# Substitutions in a minibinder against a Lacticaseibacillus protein

The target is an iron-sulfur cluster biosynthesis family protein from Lacticaseibacillus.

Target sequence: MEISIKPEAKTYLAGKVLPSEHLFLALDDGSSKYSKLGGTCAIGNKFQLVISEVADDDYADALANDADLTITTGSLEPMYLGHGLTLDYRNGALNLRDDSGVLDGAVTLDRAQPLSDEEQARREEMKALGGKIC

Starting binder: PKPLARALRFIAQRSRYASEEITRYRLENVIKHFGKEETRRQLEYILKNDPELRREVRKLLKIIN

A model of the two together, with the target as the first chain:
Amino acid sequence: MEISIKPEAKTYLAGKVLPSEHLFLALDDGSSKYSKLGGTCAIGNKFQLVISEVADDDYADALANDADLTITTGSLEPMYLGHGLTLDYRNGALNLRDDSGVLDGAVTLDRAQPLSDEEQARREEMKALGGKIC
Amino acid sequence: PKPLARALRFIAQRSRYASEEITRYRLENVIKHFGKEETRRQLEYILKNDPELRREVRKLLKIIN
């Protein structure tokens, strides 16, 4: 799977991401370990890019790109992605699109931060409750 | 399972304005992860239980044949 990085996004990411760091393209819907959203129902409409100093086996599928970035995704994300996947930077926000149109007009960029054991347990409980609501 | 149903509902809704090529591409990714038979069963379940997606789900069923 491939992703095109527009010049404005290349410039923006070059100021945020070191060449040795990984970028994970993840659904930002409460289902991933990096999502700040607990129990959200917004599936397929929100994505995040996670900056990490280390690789993550849960996000090991490569996205070939034209920006010399190490970008990977998980096993579920390709179900939401089409041909012509493109990352742009417009109006102060990262924009993810494909040939079917905009996937997320405001992709968040966050650094990976480990949750405490207590926070992780609370997050798992909230995900279970949110899943039932949705 | 919940991830399968969520992906298929998204693909069905998006198929209203996405090309058949992109829709097939997304379905192929679902099938790669969950398998064709499980994907078909879940599409049939959505067809029975979500009348607003009936047309789109029938289209997806034809695509995975």

All structures and outcomes here are computed predictions, with no binding measurements behind them.

## 1. R6V

Arg6, in the binder's first helix, packs against target Ile43. Mutant R6V has diminished predicted binding. Valine still reaches Ile43, but binder Arg26 loses its hydrogen bond to the backbone of target Tyr80, so the cost may be indirect.

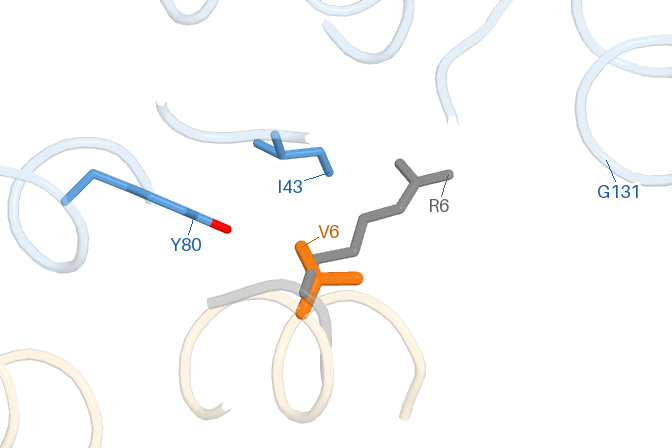
R6V beside target Ile43 and Tyr80, with the old side chain gray, the new one orange and target residues blue. These views use one predicted model apiece and draw its polar contacts as dashes; only those that persist from model to model count as bonds in the text.

## 2. R26H

Arg26, in the binder's second helix, forms a salt bridge with target Asp98, hydrogen-bonds to Ser100 and the Tyr80 backbone, and rests against Tyr80. R26H seems to hurt predicted binding badly, leaving no reliable pose. Histidine is shorter and mostly uncharged, and probably cannot span these partners.

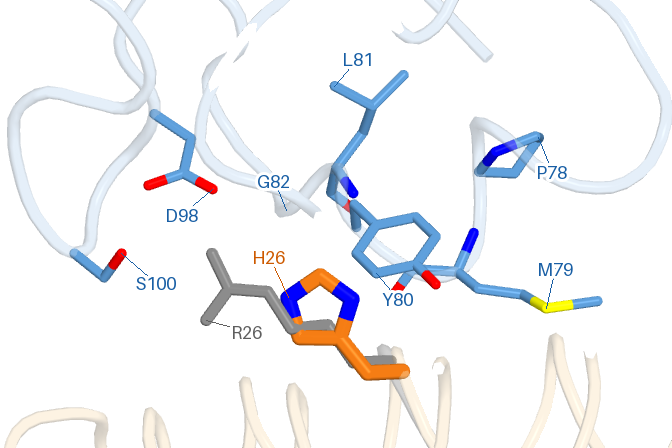
R26H with target Tyr80, Asp98 and Ser100.

## 3. R14Q

Binder Arg14, in the first helix, hydrogen-bonds to target Ser100 and the Val102 backbone. The predicted outcome of R14Q is a loss of affinity. Glutamine finds no lasting partner, probably for lack of reach. Binder Asn29 gains contact with target Met79, while binder Arg26 loses its bond to the target's Tyr80 backbone.

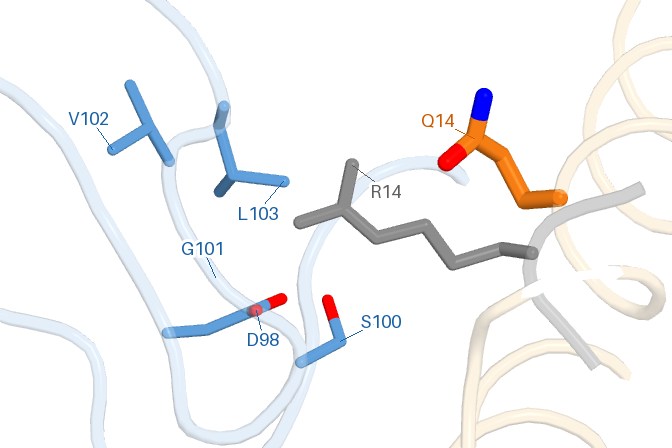
R14Q with target Ser100, Gly101 and Val102.

## 4. F10L/R14V/H33S

Binder Phe10 lies against target Gly44 and Tyr80, Arg14 bonds to the target's Ser100 loop, and binder His33 covers target Leu76 and Met79. F10L/R14V/H33S strongly disfavors binding in the model, and no dependable complex emerges. All three side chains shrink, plausibly costing both packing and hydrogen bonds, but their effects cannot be separated.

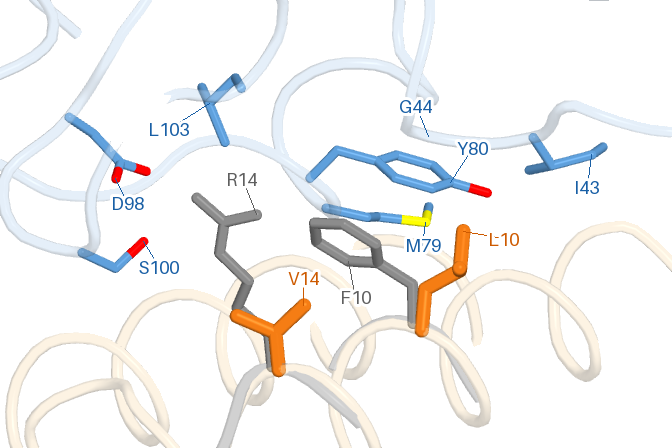
F10L and R14V, laid onto the earlier pose, near target Gly44, Tyr80 and Ser100.

## 5. R6A/F10E/R26F

Binder Arg6 touches target Ile43, binder Phe10 meets target Gly44 and Tyr80, and binder Arg26 pairs with target Asp98. Mutant R6A/F10E/R26F shows greatly diminished predicted binding, with no trustworthy placement. Losing the salt bridge and putting a charge at a packing site could both contribute.

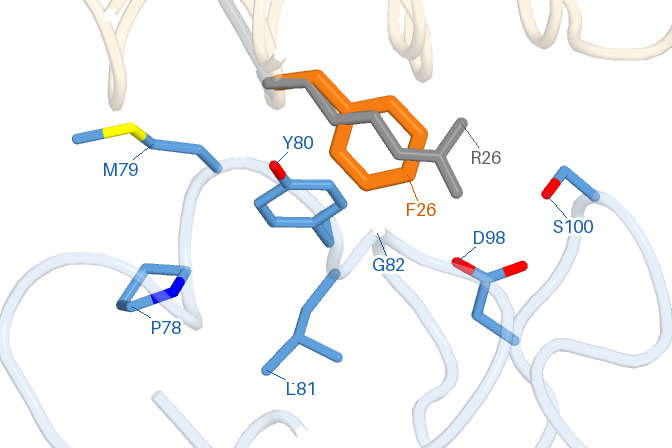
R26F, laid onto the earlier pose, near target Tyr80, Asp98 and Ser100.

## 6. Y17I

Tyr17, in the binder's first helix, only grazes target Ser100. Y17I seems to help predicted binding, and this mutant becomes the current lead. Isoleucine is just as peripheral, but binder Arg14 gains a bond to the target's Ser100 backbone, and binder Arg26 and Asn29 pick up target Leu81 and Met79, respectively. A smaller nonpolar residue may let its neighbors settle closer.

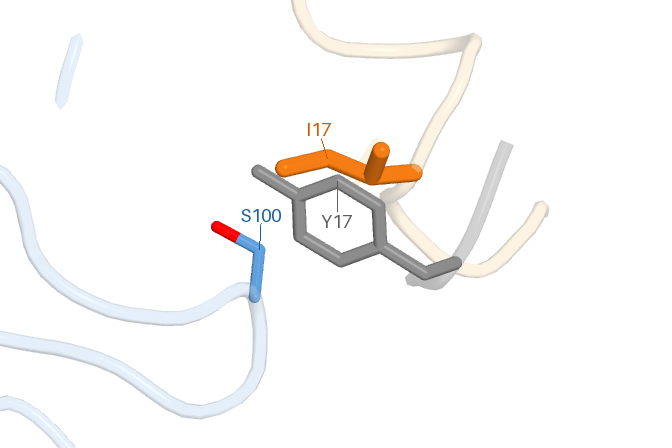
Y17I beside target Ser100.

## 7. P3H

Pro3, early in the binder's first helix, sits against target Leu76. The predicted outcome of P3H is a large loss of affinity. Histidine keeps Leu76 and adds packing and a hydrogen bond with target Tyr80, yet binder Ala7 and Arg26 both lose hydrogen bonds to that tyrosine. The larger ring may disturb a better arrangement around it.

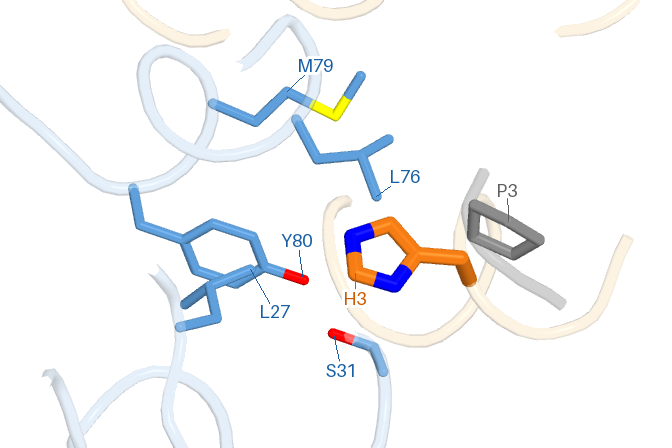
P3H with target Leu76, Met79 and Tyr80.

## 8. F34W

Phe34, in the binder's second helix, packs against target Met79. F34W disfavors binding in the prediction. Tryptophan hardly reaches Met79, and binder Phe10 loses contact with target Gly44, suggesting that the bulkier ring fits poorly and shifts the binder.

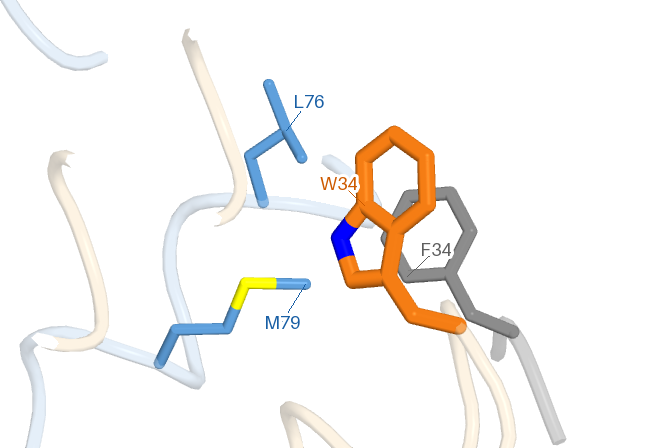
F34W with target Leu76 and Met79.

## 9. A7K/Y25F/V30E

Binder Ala7 nestles against target Met79 and Tyr80, with a backbone hydrogen bond to the latter. Binder Tyr25 covers target Met1, Gly82 and His83, and binder Val30 touches Met79. For mutant A7K/Y25F/V30E, predicted binding is sharply diminished and the pose is uncertain. Charges beside the nonpolar Met79 are a likely cause, though no substitution is isolated here.

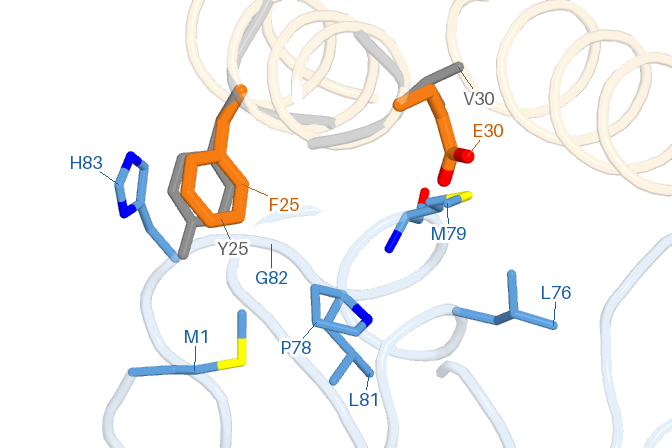
Y25F and V30E, laid onto the earlier pose, near target Met1, Met79 and His83.

## 10. R14Q/Y25Q/N29V

Binder Arg14 bonds to the target backbone from Ser100 to Val102, and binder Tyr25 lies over target Met1, Gly82 and His83. Binder Asn29 packs on target Pro78 and Met79 and bonds to the Pro78 backbone. R14Q/Y25Q/N29V seems to hurt predicted binding severely, with no convincing pose. R14Q was already unfavorable alone, and losing a ring and an amide may compound it.

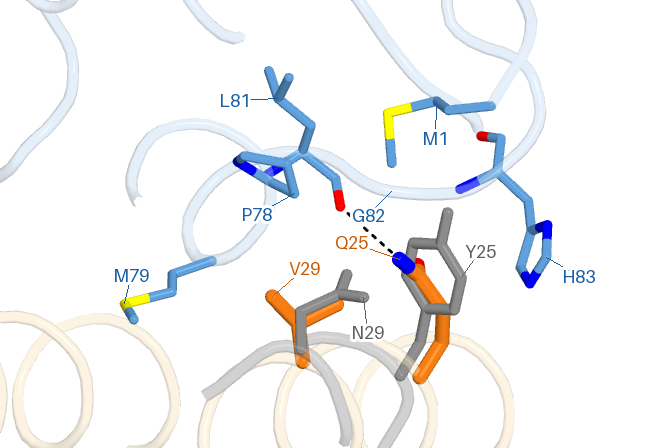
Y25Q and N29V with target Met1, Pro78, Met79 and His83.

## 11. F10M

Binder Phe10 rests against target Gly44 and Tyr80. The predicted outcome of F10M is a steep loss of affinity, and the binder cannot be placed with confidence. Methionine is also hydrophobic, so this site probably needs the flat, rigid face of an aromatic ring.

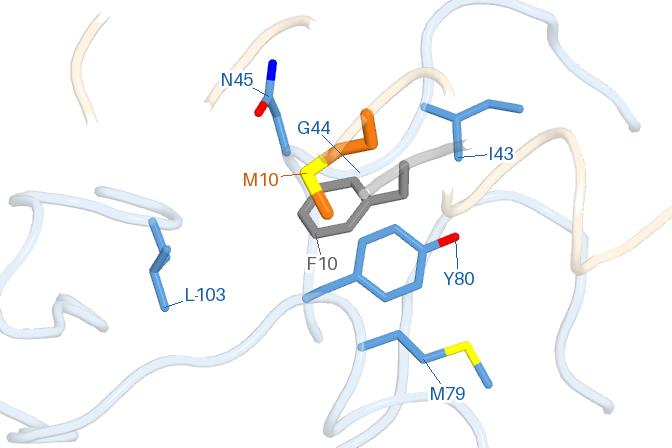
F10M with target Ile43, Gly44 and Tyr80.

## 12. I17T

Binder Ile17 brushes target Ser100. I17T disfavors modelled binding. Threonine makes no persistent contact, binder Arg14 loses its bond to the target's Ser100 backbone, and binder Arg26 leaves target Leu81. Both contacts arrived with isoleucine, so a medium-sized nonpolar residue may support its neighbors better than tyrosine or threonine.

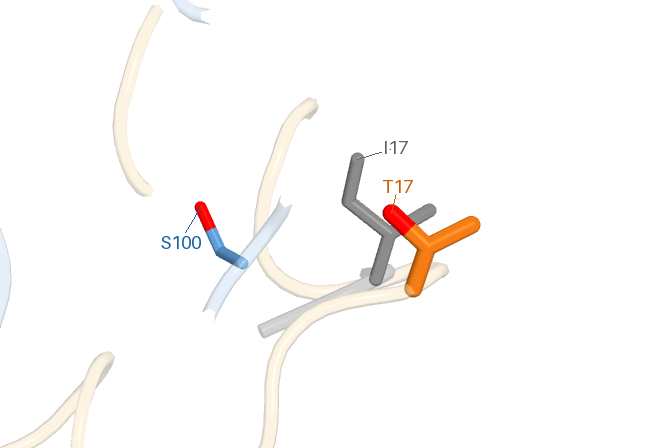
I17T beside target Ser100.

## 13. I22E

Ile22, in the binder's second helix, packs against target Asp99 and Ser100. Mutant I22E has enhanced predicted binding and is now the current lead. Glutamate packs against target His83 and Asp99 and hydrogen-bonds to the histidine's side chain and backbone. These bonds apparently outweigh the nearby negative charge of Asp99, along with lost contacts between binder Glu21 and His83 and between binder Arg26 and target Leu81.

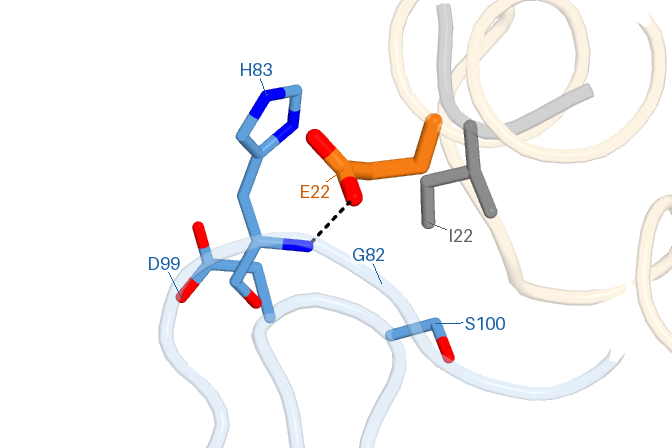
I22E with target His83, Asp99 and Ser100.

## 14. Y25F

Binder Tyr25 covers target Met1, Gly82 and His83. Y25F seems not to matter for predicted binding, and the current lead keeps tyrosine. Phenylalanine preserves those contacts, and binder Arg26 regains target Leu81. The hydroxyl looks dispensable, which points to the charged substitutions as the trouble in A7K/Y25F/V30E.

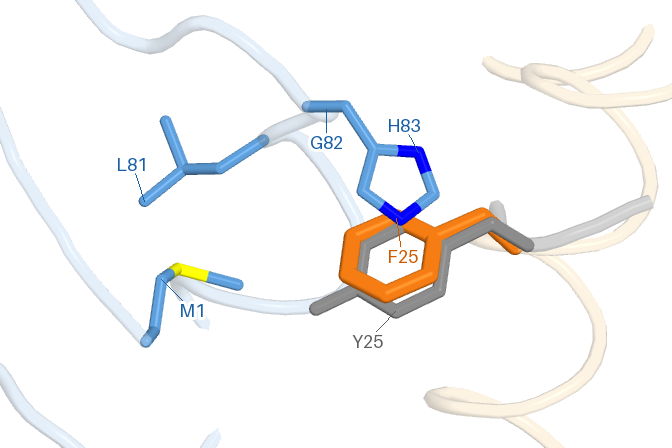
Y25F with target Met1, Gly82 and His83.

## 15. R14I

Binder Arg14 packs against and bonds to target Ser100, and also bonds to the Gly101 and Val102 backbone. The predicted outcome of R14I is a loss of affinity. Isoleucine merely skims target Ser100 and Leu103, and binder Arg26 stops packing on target Tyr80. With glutamine also unfavorable, this loop appears to want a long hydrogen-bond donor.

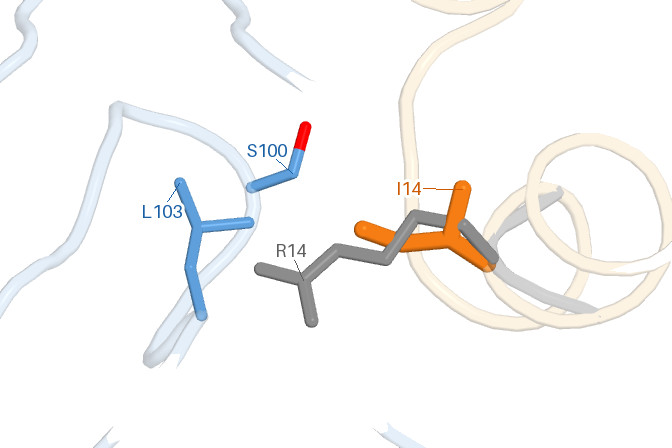
R14I near target Ser100 and Leu103, with the old binder laid onto the new pose.

## 16. P1S/F10Y/Q42E

Pro1, at the binder's tip, and Gln42, in its third helix, have no stable target contacts, while binder Phe10 now packs only on target Tyr80. P1S/F10Y/Q42E favors predicted binding and becomes the current lead. Tyr10 meets both target Gly44 and Tyr80, although binder Arg26 no longer packs on Tyr80. Ser1 and Glu42 stay clear of the target. Tyrosine fits the apparent need for a ring, but the gain cannot be assigned to it alone.

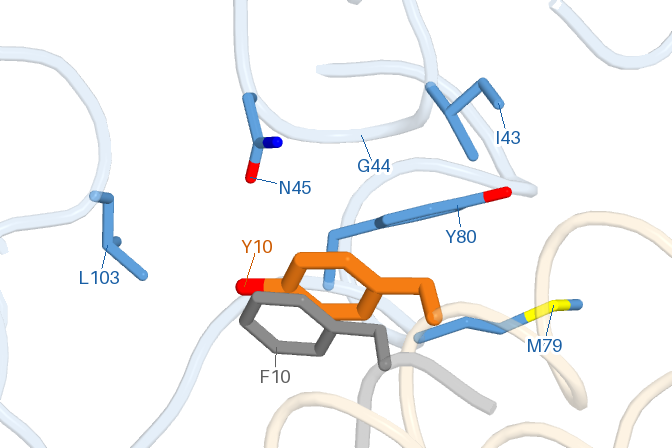
F10Y with target Ile43, Gly44 and Tyr80.

## The final design

The best design carries P1S/F10Y/Y17I/I22E/Q42E. Its predicted binding is far better than at the start, and its interface is modelled with confidence.

Final binder: SKPLARALRYIAQRSRIASEEETRYRLENVIKHFGKEETRRELEYILKNDPELRREVRKLLKIIN

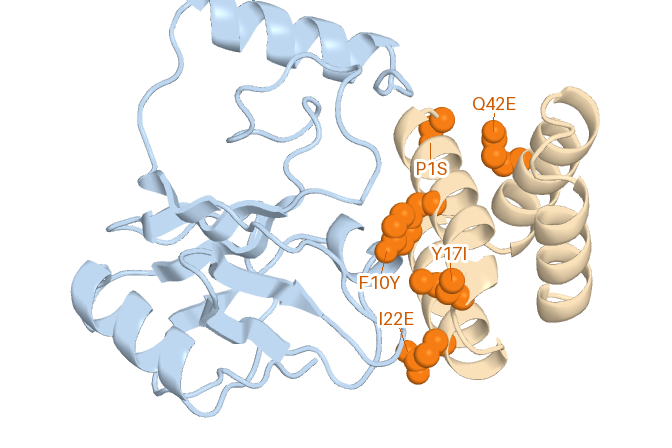
The whole final complex, with the target pale blue, the binder pale orange and side chains that differ from the start as orange spheres.

## What this target wants

The predictions favor close packing on the target's helical patch of Leu76, Pro78, Met79 and Tyr80, supplied by binder Pro3, Ala7, Asn29, Val30, His33 and Phe34. They also favor aromatic rings at binder position 10, against target Gly44 and Tyr80, and position 25, over target Met1, Gly82 and His83. Phenylalanine or tyrosine serves at either.

The target's loops call for polar partners. Binder Arg14 reaches the backbone from Ser100 to Val102, binder Arg26 pairs with Asp98 and Ser100, and binder Glu22 bonds to His83. At the edge, isoleucine is the best residue tried at binder position 17, apparently through its neighbors.

The predictions argue against shortening binder arginines 6, 14 or 26, removing the ring at position 10, or adding bulk at positions 3 and 34. Charges beside target Met79 also look unfavorable, though that evidence comes only from combined substitutions.